Nanobody variants against a Duganella RelE/ParE family toxin

The target was a type II toxin-antitoxin system RelE/ParE family toxin from Duganella.

Target sequence: MTWHPDALADVARLHQFLSQSSPAAARRGAAAIIKAANKIIRTPHLGTPCAEFREWPAKFGKRAYVLRYFILDNGDVLITRVWHSREQKPI

Starting nanobody, numbered sequentially along the chain: QVQLVESGGALVQPGGSLRLSCAASGFPLLLADMRWYRQAPGKEREWVAGMKPLSDSASYEDSVKGRFTISRDDARNTVYLQMNSLKPEDTAVYYCNVEYRGDYWGQGTQVTVSS

Predicted structure:
């Protein structure tokens, strides 16, 4: 599993934003990302197809992040974007 | 695609200070177990400091406590080791180590503390 630079910036942005008001919720959100990434690697085809990529929710309490990923020709996973489920989906 | 690159190693006098950097690509450091190791000539590689994922908590080897500080910059995807009150026994090659779905090592950066 590899993370695109855009996904690295997304994770940093999301974590920083939530940390300003709730460090505990920010930690739970980041833990949810780890859990979702682990599930994606075990069963990458279970993610919801969306055009040429797949999407997987990372739920934490009443919140969720969404991971966007591709399954490469060799079966490896590339995480391309991460956003909050209430945000406008990135292009 | 996963890479770690250490920098900041130099020759310094005893009592001096130095900041090491480890820039990561291909994974978010925030989600990883991050560690600094060092290897002095003729010795085995030893753990120096660590920072668990998702935590502000850091841990240190006893001989560096109070002198060294590990930190993380999430926007730059970079971990730092601030080294103060340097001693000749701190002379080593310093390695960044990350555990994230596998064990990753940088190439190391040389720190030399000498008069």
């Amino acid at each position: 599993m590899t993370w695109h630079p855009d996904a690295l910036a997304d994770v940093a942005r999301l974590h920083q934003f939530l940390s300003q008001s709730s460090p505990a919720a920010a930690r739970r959100g980041a833990a949810a990302i780890i859990k979702a990434a682990n599930k994606i690697i075990r069963t990458p085809h279970l993610g919801t197809p969306c055009a040429e990529f797949r999407e997987w929710p990372a739920k934490f309490g009443k919140r969720a992040y969404v991971l966007r990923y591709f399954i490469l020709d060799n079966g490896d996973v590339l995480i391309t974007r991460v956003w909050h489920s209430r945000e406008q989906k990135p292009i | 695609q996963v890479q770690l690159v250490e920098s900041g190693g130099a020759l310094v006098q005893p009592g001096g200070s130095l900041r090491l950097s480890c820039a990561a690509s291909g994974f978010p450091l925030l989600l990883a177990d991050m560690r600094w190791y060092r290897q002095a000539p003729g010795k085995e590689r030893e753990w120096v400091a660590g920072m668990k994922p998702l935590s502000d908590s850091a841990s240190y080897e006893d001989s560096v406590k109070g002198r060294f500080t590990i930190s993380r910059d999430d926007a730059r995807n970079t971990v730092y080791l601030q080294m103060n009150s340097l001693k000749p026994e701190d002379t080593a090659v310093y390695y960044c180590n990350v555990e994230y779905r596998g064990d990753y090592w940088g190439q190391g950066t040389q720190v030399t503390v000498s008069s």

All structures and effects on binding were computed predictions, not measurements.

Variant 1. F27T+L30R+L31F+L54F was predicted to bind much worse than the starting design. In the original CDR1, F27 had grazed target W3 and L8, L30 had rested on target H15, and L31 had packed against target W3, A30, I33 and I34. L54 in CDR2 had covered target A30, A31 and I34. The variant had no reliable pose, so the damage to this largely hydrophobic interface could not be traced to one change.

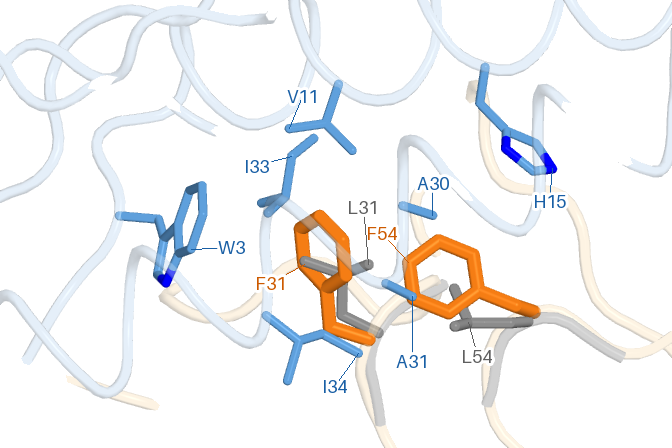
L54F and L31F overlaid on the earlier pose near target W3, A30 and I34, with old side chains gray, new ones orange and target residues blue. These views use one predicted model apiece and draw its polar contacts as dashes; the text goes by what most predictions agree on, which may be fewer bonds.

Variant 2. G26S+P28F+L31W+L54F was expected to be a far weaker binder. In CDR1, G26 had made a backbone-to-backbone hydrogen bond with target W3, and P28 had packed against target W3 and L8. No dependable pose emerged. Three new aromatic rings may have crowded the surface, and replacing glycine and proline may have reshaped the loop.

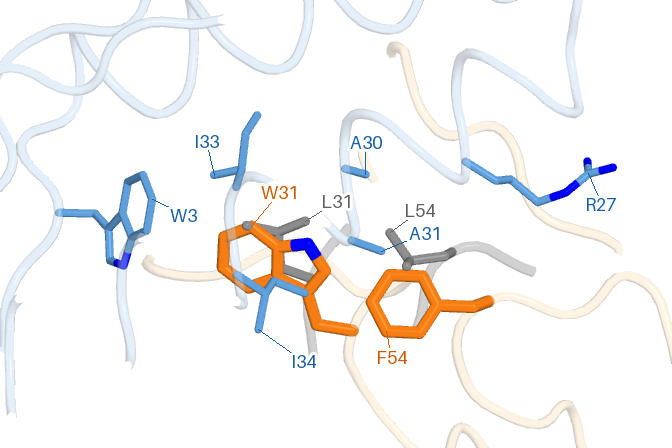
L31W and L54F beside target W3, A30, A31 and I34.

Variant 3. With P28I+K52R+E99K+R101K, the nanobody was predicted to bind much worse. Its K52 and E99 had made no lasting target contact, but R101 in CDR3 had hydrogen-bonded to target N38 and lain against target I41. The model could not place this variant with confidence. Lysine keeps arginine's charge without its flat, multi-donor tip, and isoleucine lacks proline's backbone restraint, so either change could have mattered.

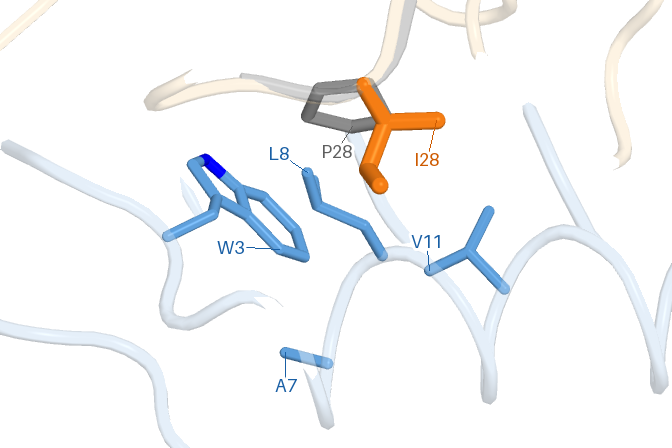
P28I overlaid on the earlier pose near target W3, L8 and V11.

Variant 4. L54I was predicted to bind better and became the incumbent. Isoleucine kept leucine's contacts with target A30, A31 and I34 and also reached target R27. The two side chains match in size and hydrophobicity, so branching closer to the backbone probably gave a better fit to this stretch of helix.

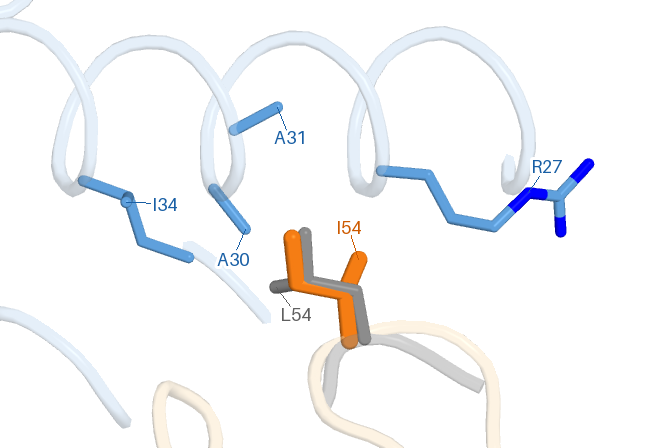
L54I beside target R27, A30, A31 and I34.

Variant 5. P28I+Y100R was expected to be a much weaker binder than the incumbent. The nanobody adopted a different pose, in which residue 28 left target W3 and L8 for target Q16. Y100 in CDR3 had hydrogen-bonded to target W3, whereas arginine found no stable partner. Giving up two holds on that tryptophan together may have let the binder shift.

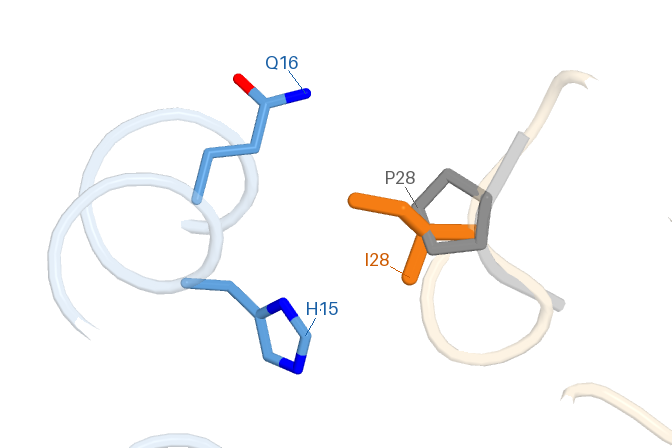
P28I near target H15 and Q16, with the earlier binder overlaid on the variant's pose.

Variant 6. L31F+Y100D was expected to be a stronger binder and took over as the incumbent, retaining I54. F31 kept the contacts with target W3, A30, I33 and I34 and added target V11. D100 made no persistent contact, so the tyrosine's hydrogen bond was dispensable here. A larger ring filling more of the hydrophobic patch was a plausible source of the gain, although neither change was tested alone.

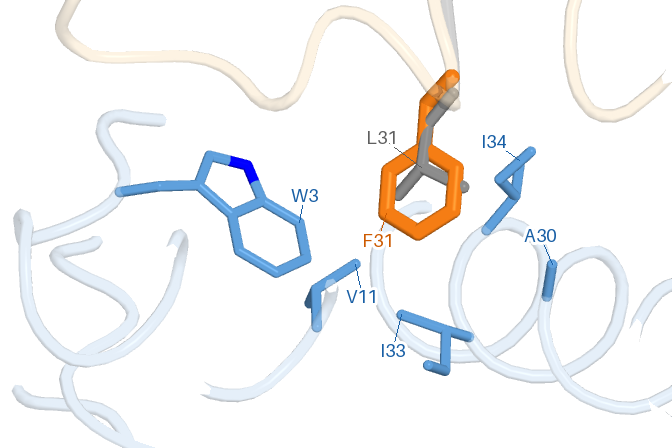
L31F among target W3, V11, A30, I33 and I34.

Variant 7. P28R+L30I+F31S+I54L was predicted to bind far worse. All four positions had supplied nonpolar packing, and no trustworthy pose remained. Serine was probably too small and polar for the patch beneath F31, while arginine brought charge to a position that had faced target W3 and L8. Their separate effects could not be resolved.

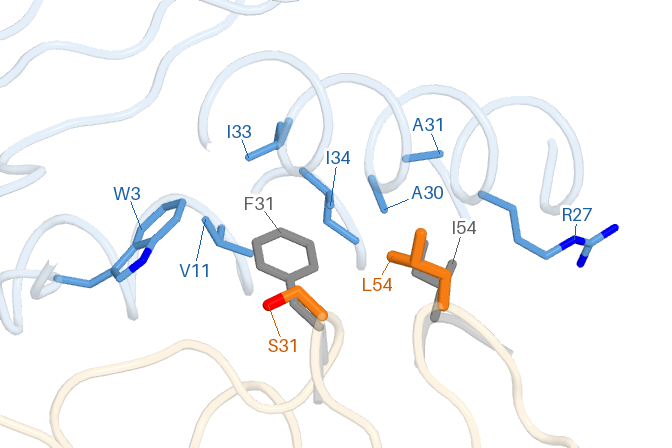
F31S and I54L overlaid on the earlier pose near target W3, V11, R27 and I34.

Variant 8. G26Q+F27Y+P28R+F31V was expected to be a much weaker binder. It settled in another pose, where binder residues 26 and 27 had no consistent contact and the backbone bond to target W3 was gone. R28 packed against target A12 and hydrogen-bonded to target Q16, while V31 lay on target L8, V11 and A12. These new contacts apparently did not make up for CDR1's lost grip around target W3 and I34.

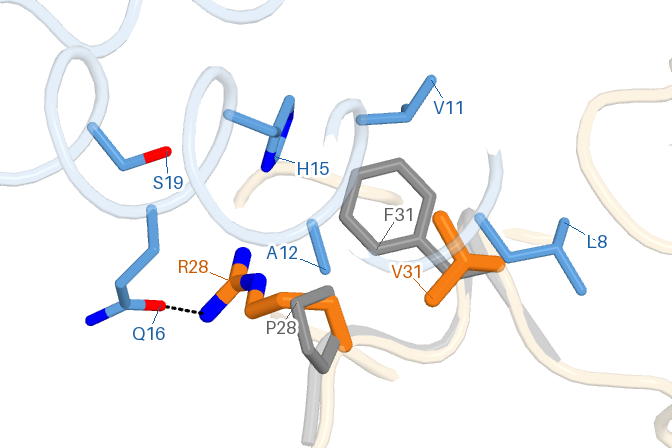
F31V and P28R near target L8, V11, A12 and Q16, with the earlier binder overlaid on the variant's pose.

Variant 9. I54L+E99R was predicted to bind about as well as the incumbent, which stayed in place. Leucine gave up target R27 but still covered target A30, A31 and I34. Binder residue 99 had no sustained contact with either charge. Unless the two changes offset each other, reaching target R27 mattered little in this background.

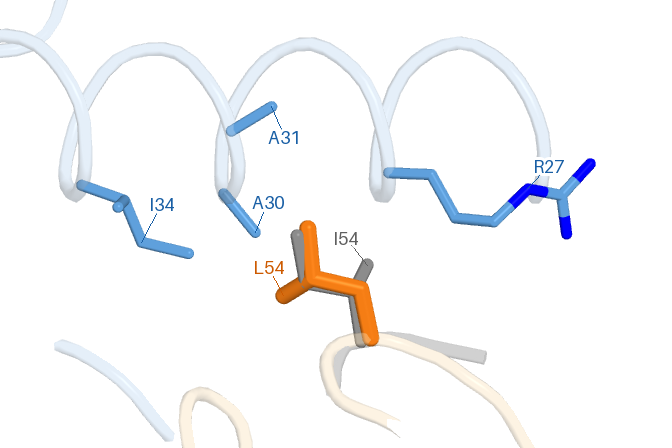
I54L beside target R27, A30, A31 and I34.

Variant 10. P28I+I54V was predicted to bind much worse, and its pose was uncertain. Valine, one carbon smaller, may have covered less of the target surface from R27 to I34. However, P28I had also appeared in variants 3 and 5, so losing the proline against target W3 and L8 was at least as plausible a cause.

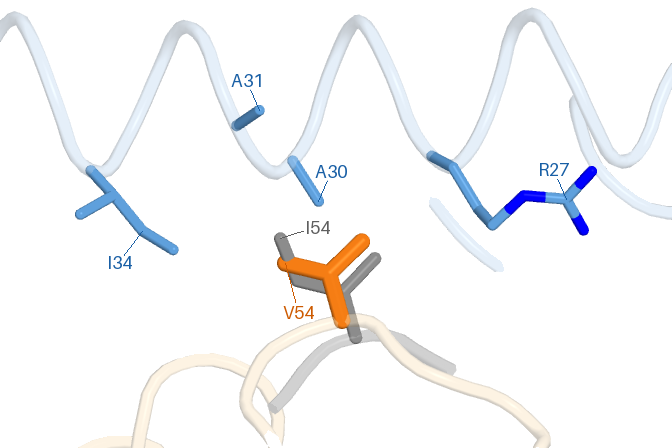
I54V near target R27, A30, A31 and I34.

Variant 11. F31W+R101Y was expected to be a far weaker binder. No convincing complex formed. Tryptophan may have been too bulky for the space between target W3, V11 and I34 that phenylalanine had occupied. Tyrosine at binder position 101 may also have been unable to reproduce arginine's bond to target N38.

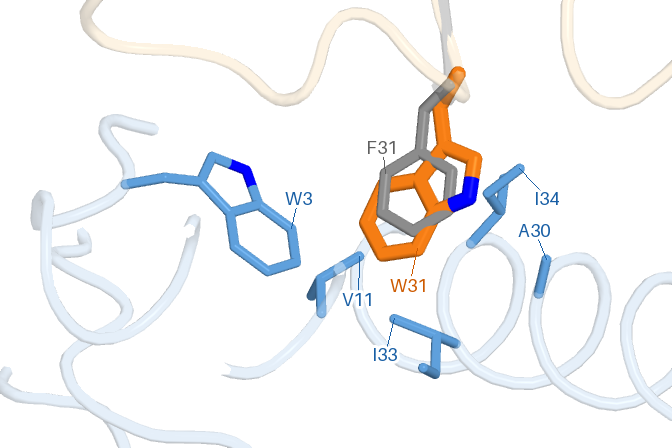
F31W near target W3, V11, A30, I33 and I34.

Variant 12. The set P28L+L29F+F31L+R101K was predicted to bind much worse, with no well-defined pose. Leucine at binder position 31 had supported the starting interface, so that reversal alone seemed an unlikely explanation. The variant also lost the proline against target W3 and the arginine at target N38, and it enlarged L29, a CDR1 residue with no regular target contact.

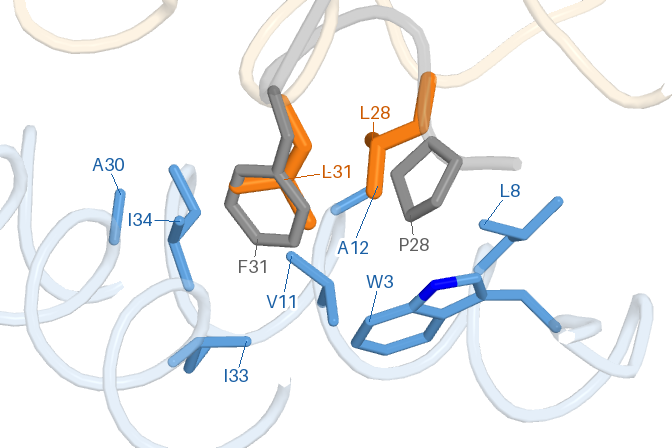
F31L and P28L near target W3, L8, V11 and I34.

Variant 13. P28Y+L30H+F31K+R101L was expected to be a much weaker binder and could not be positioned reliably. Lysine put a charge where F31 had met five nonpolar target residues, and leucine could not replace the hydrogen bond from R101 to target N38. Both were likely liabilities, alongside the altered side chains facing target L8 and H15.

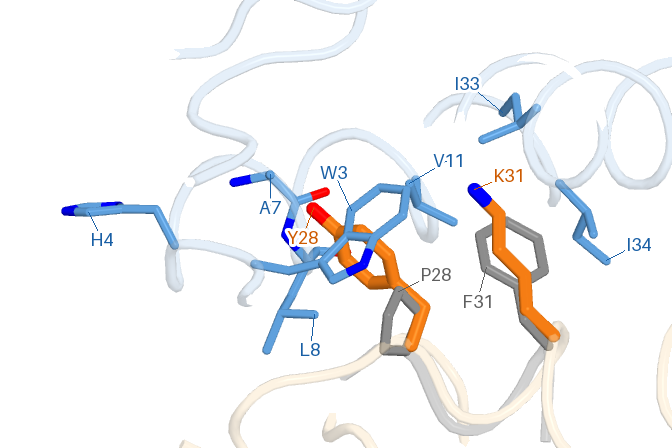
F31K and P28Y overlaid on the earlier pose near target W3, L8, V11 and I34.

Variant 14. I54K alone was predicted to bind far worse. Lysine still packed against target A30, A31 and I34 but no longer touched target R27. Leucine had shown the same contacts without such a penalty, so contacts alone did not explain the drop. More likely, a positive charge was unwelcome on a nonpolar patch beside an arginine.

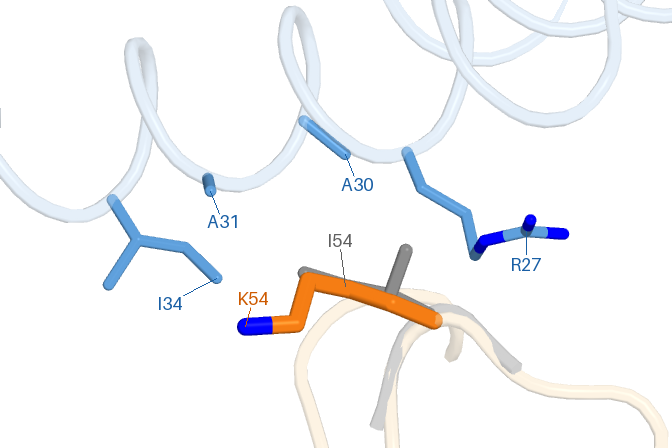
I54K beside target R27, A30, A31 and I34.

Variant 15. L30M+I54P was expected to be a much weaker binder. M30 kept target H15 and extended to target V11 and A12, but P54 only brushed target R27 and left target A30, A31 and I34. The lost CDR2 packing probably outweighed anything the longer methionine offered.

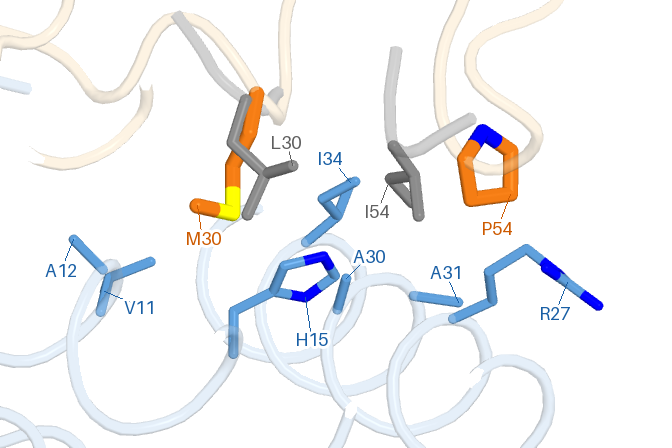
I54P and L30M near target V11, H15, R27 and I34.

Variant 16. G26S+F27Y+L30A+I54Y was predicted to bind far worse and yielded no credible pose. Alanine may have been too short to reach target H15, and tyrosine too large for the site of binder I54. The changes at binder positions 26 and 27 could also have disturbed the backbone bond to target W3.

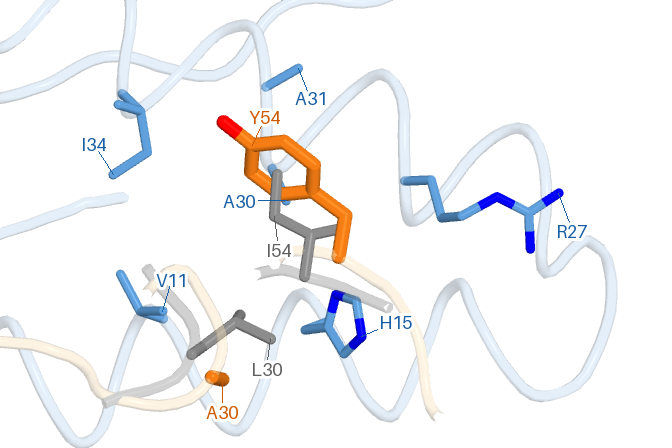
I54Y and L30A near target H15, R27, A30 and I34.

Variant 17. L30Y+R101K was expected to be a much weaker binder. Y30 kept target H15 and gained target A30. K101 still lay against target I41 but lost the hydrogen bond to target N38, and framework residue D74 lost its contact with target A12. The missing bond, or a small displacement by the larger tyrosine, could have accounted for the decline.

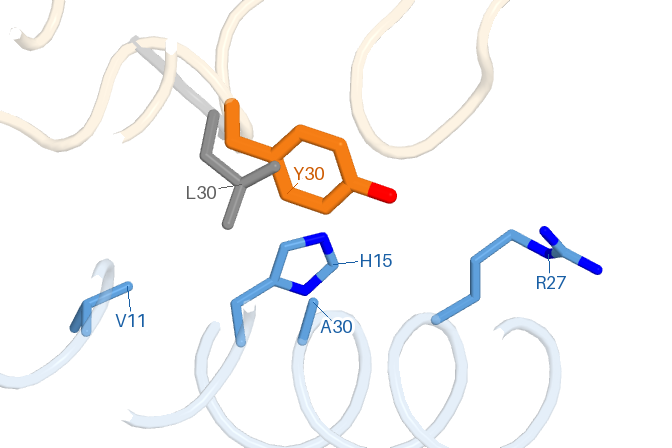
L30Y near target V11, H15, R27 and A30.

Variant 18. A32G+M34I+I54L+D100G was predicted to bind better and became the incumbent. Binder positions 32, 34 and 100 had no steady target contact before or after. L54 covered target A30, A31 and I34 but let go of target R27. The contacts did not explain the gain, which may have come indirectly from how the loops were supported or could flex.

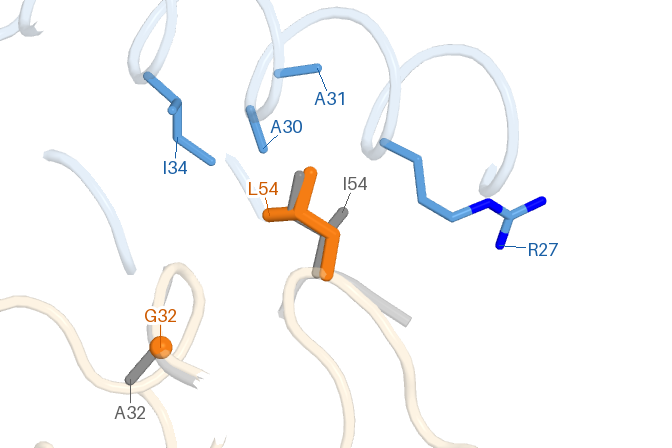
I54L and A32G, shown with target R27, A30, A31 and I34.

Variant 18 was the best design overall and was predicted to bind far better than the start. It differed from the start by L31F+A32G+M34I+Y100G, position 54 having returned to leucine, and its interface was modelled with confidence.

Final sequence: QVQLVESGGALVQPGGSLRLSCAASGFPLLFGDIRWYRQAPGKEREWVAGMKPLSDSASYEDSVKGRFTISRDDARNTVYLQMNSLKPEDTAVYYCNVEGRGDYWGQGTQVTVSS

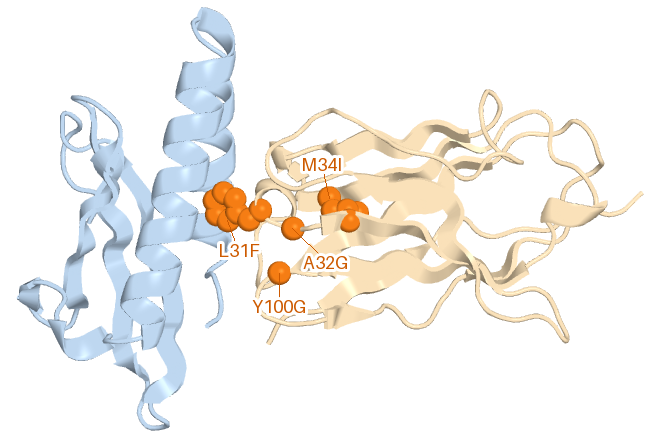
The whole final complex, with the target pale blue, the binder pale orange and side chains that differ from the start as orange spheres.

The predictions favored a binder that covered the target's hydrophobic surface with closely fitting nonpolar side chains. Binder position 31 was central: phenylalanine spanned target W3, V11, A30, I33 and I34, and leucine was workable. Binder position 54 suited leucine or isoleucine against target A30, A31 and I34, with contact to target R27 optional. Around these, the favored designs kept G26 for its backbone bond to target W3, P28 against target W3 and L8, L30 against target H15, and R101 at target N38 and I41. Every variant that replaced one of those four was predicted to bind much worse, though always with other changes present. Binder position 100 needed no target contact.

The clearest thing to avoid was lysine at binder position 54, the only unfavorable change tested alone. On the weaker evidence of combined changes, the predictions also disfavored proline, valine or aromatic rings there, and tryptophan, valine, serine or lysine at binder position 31.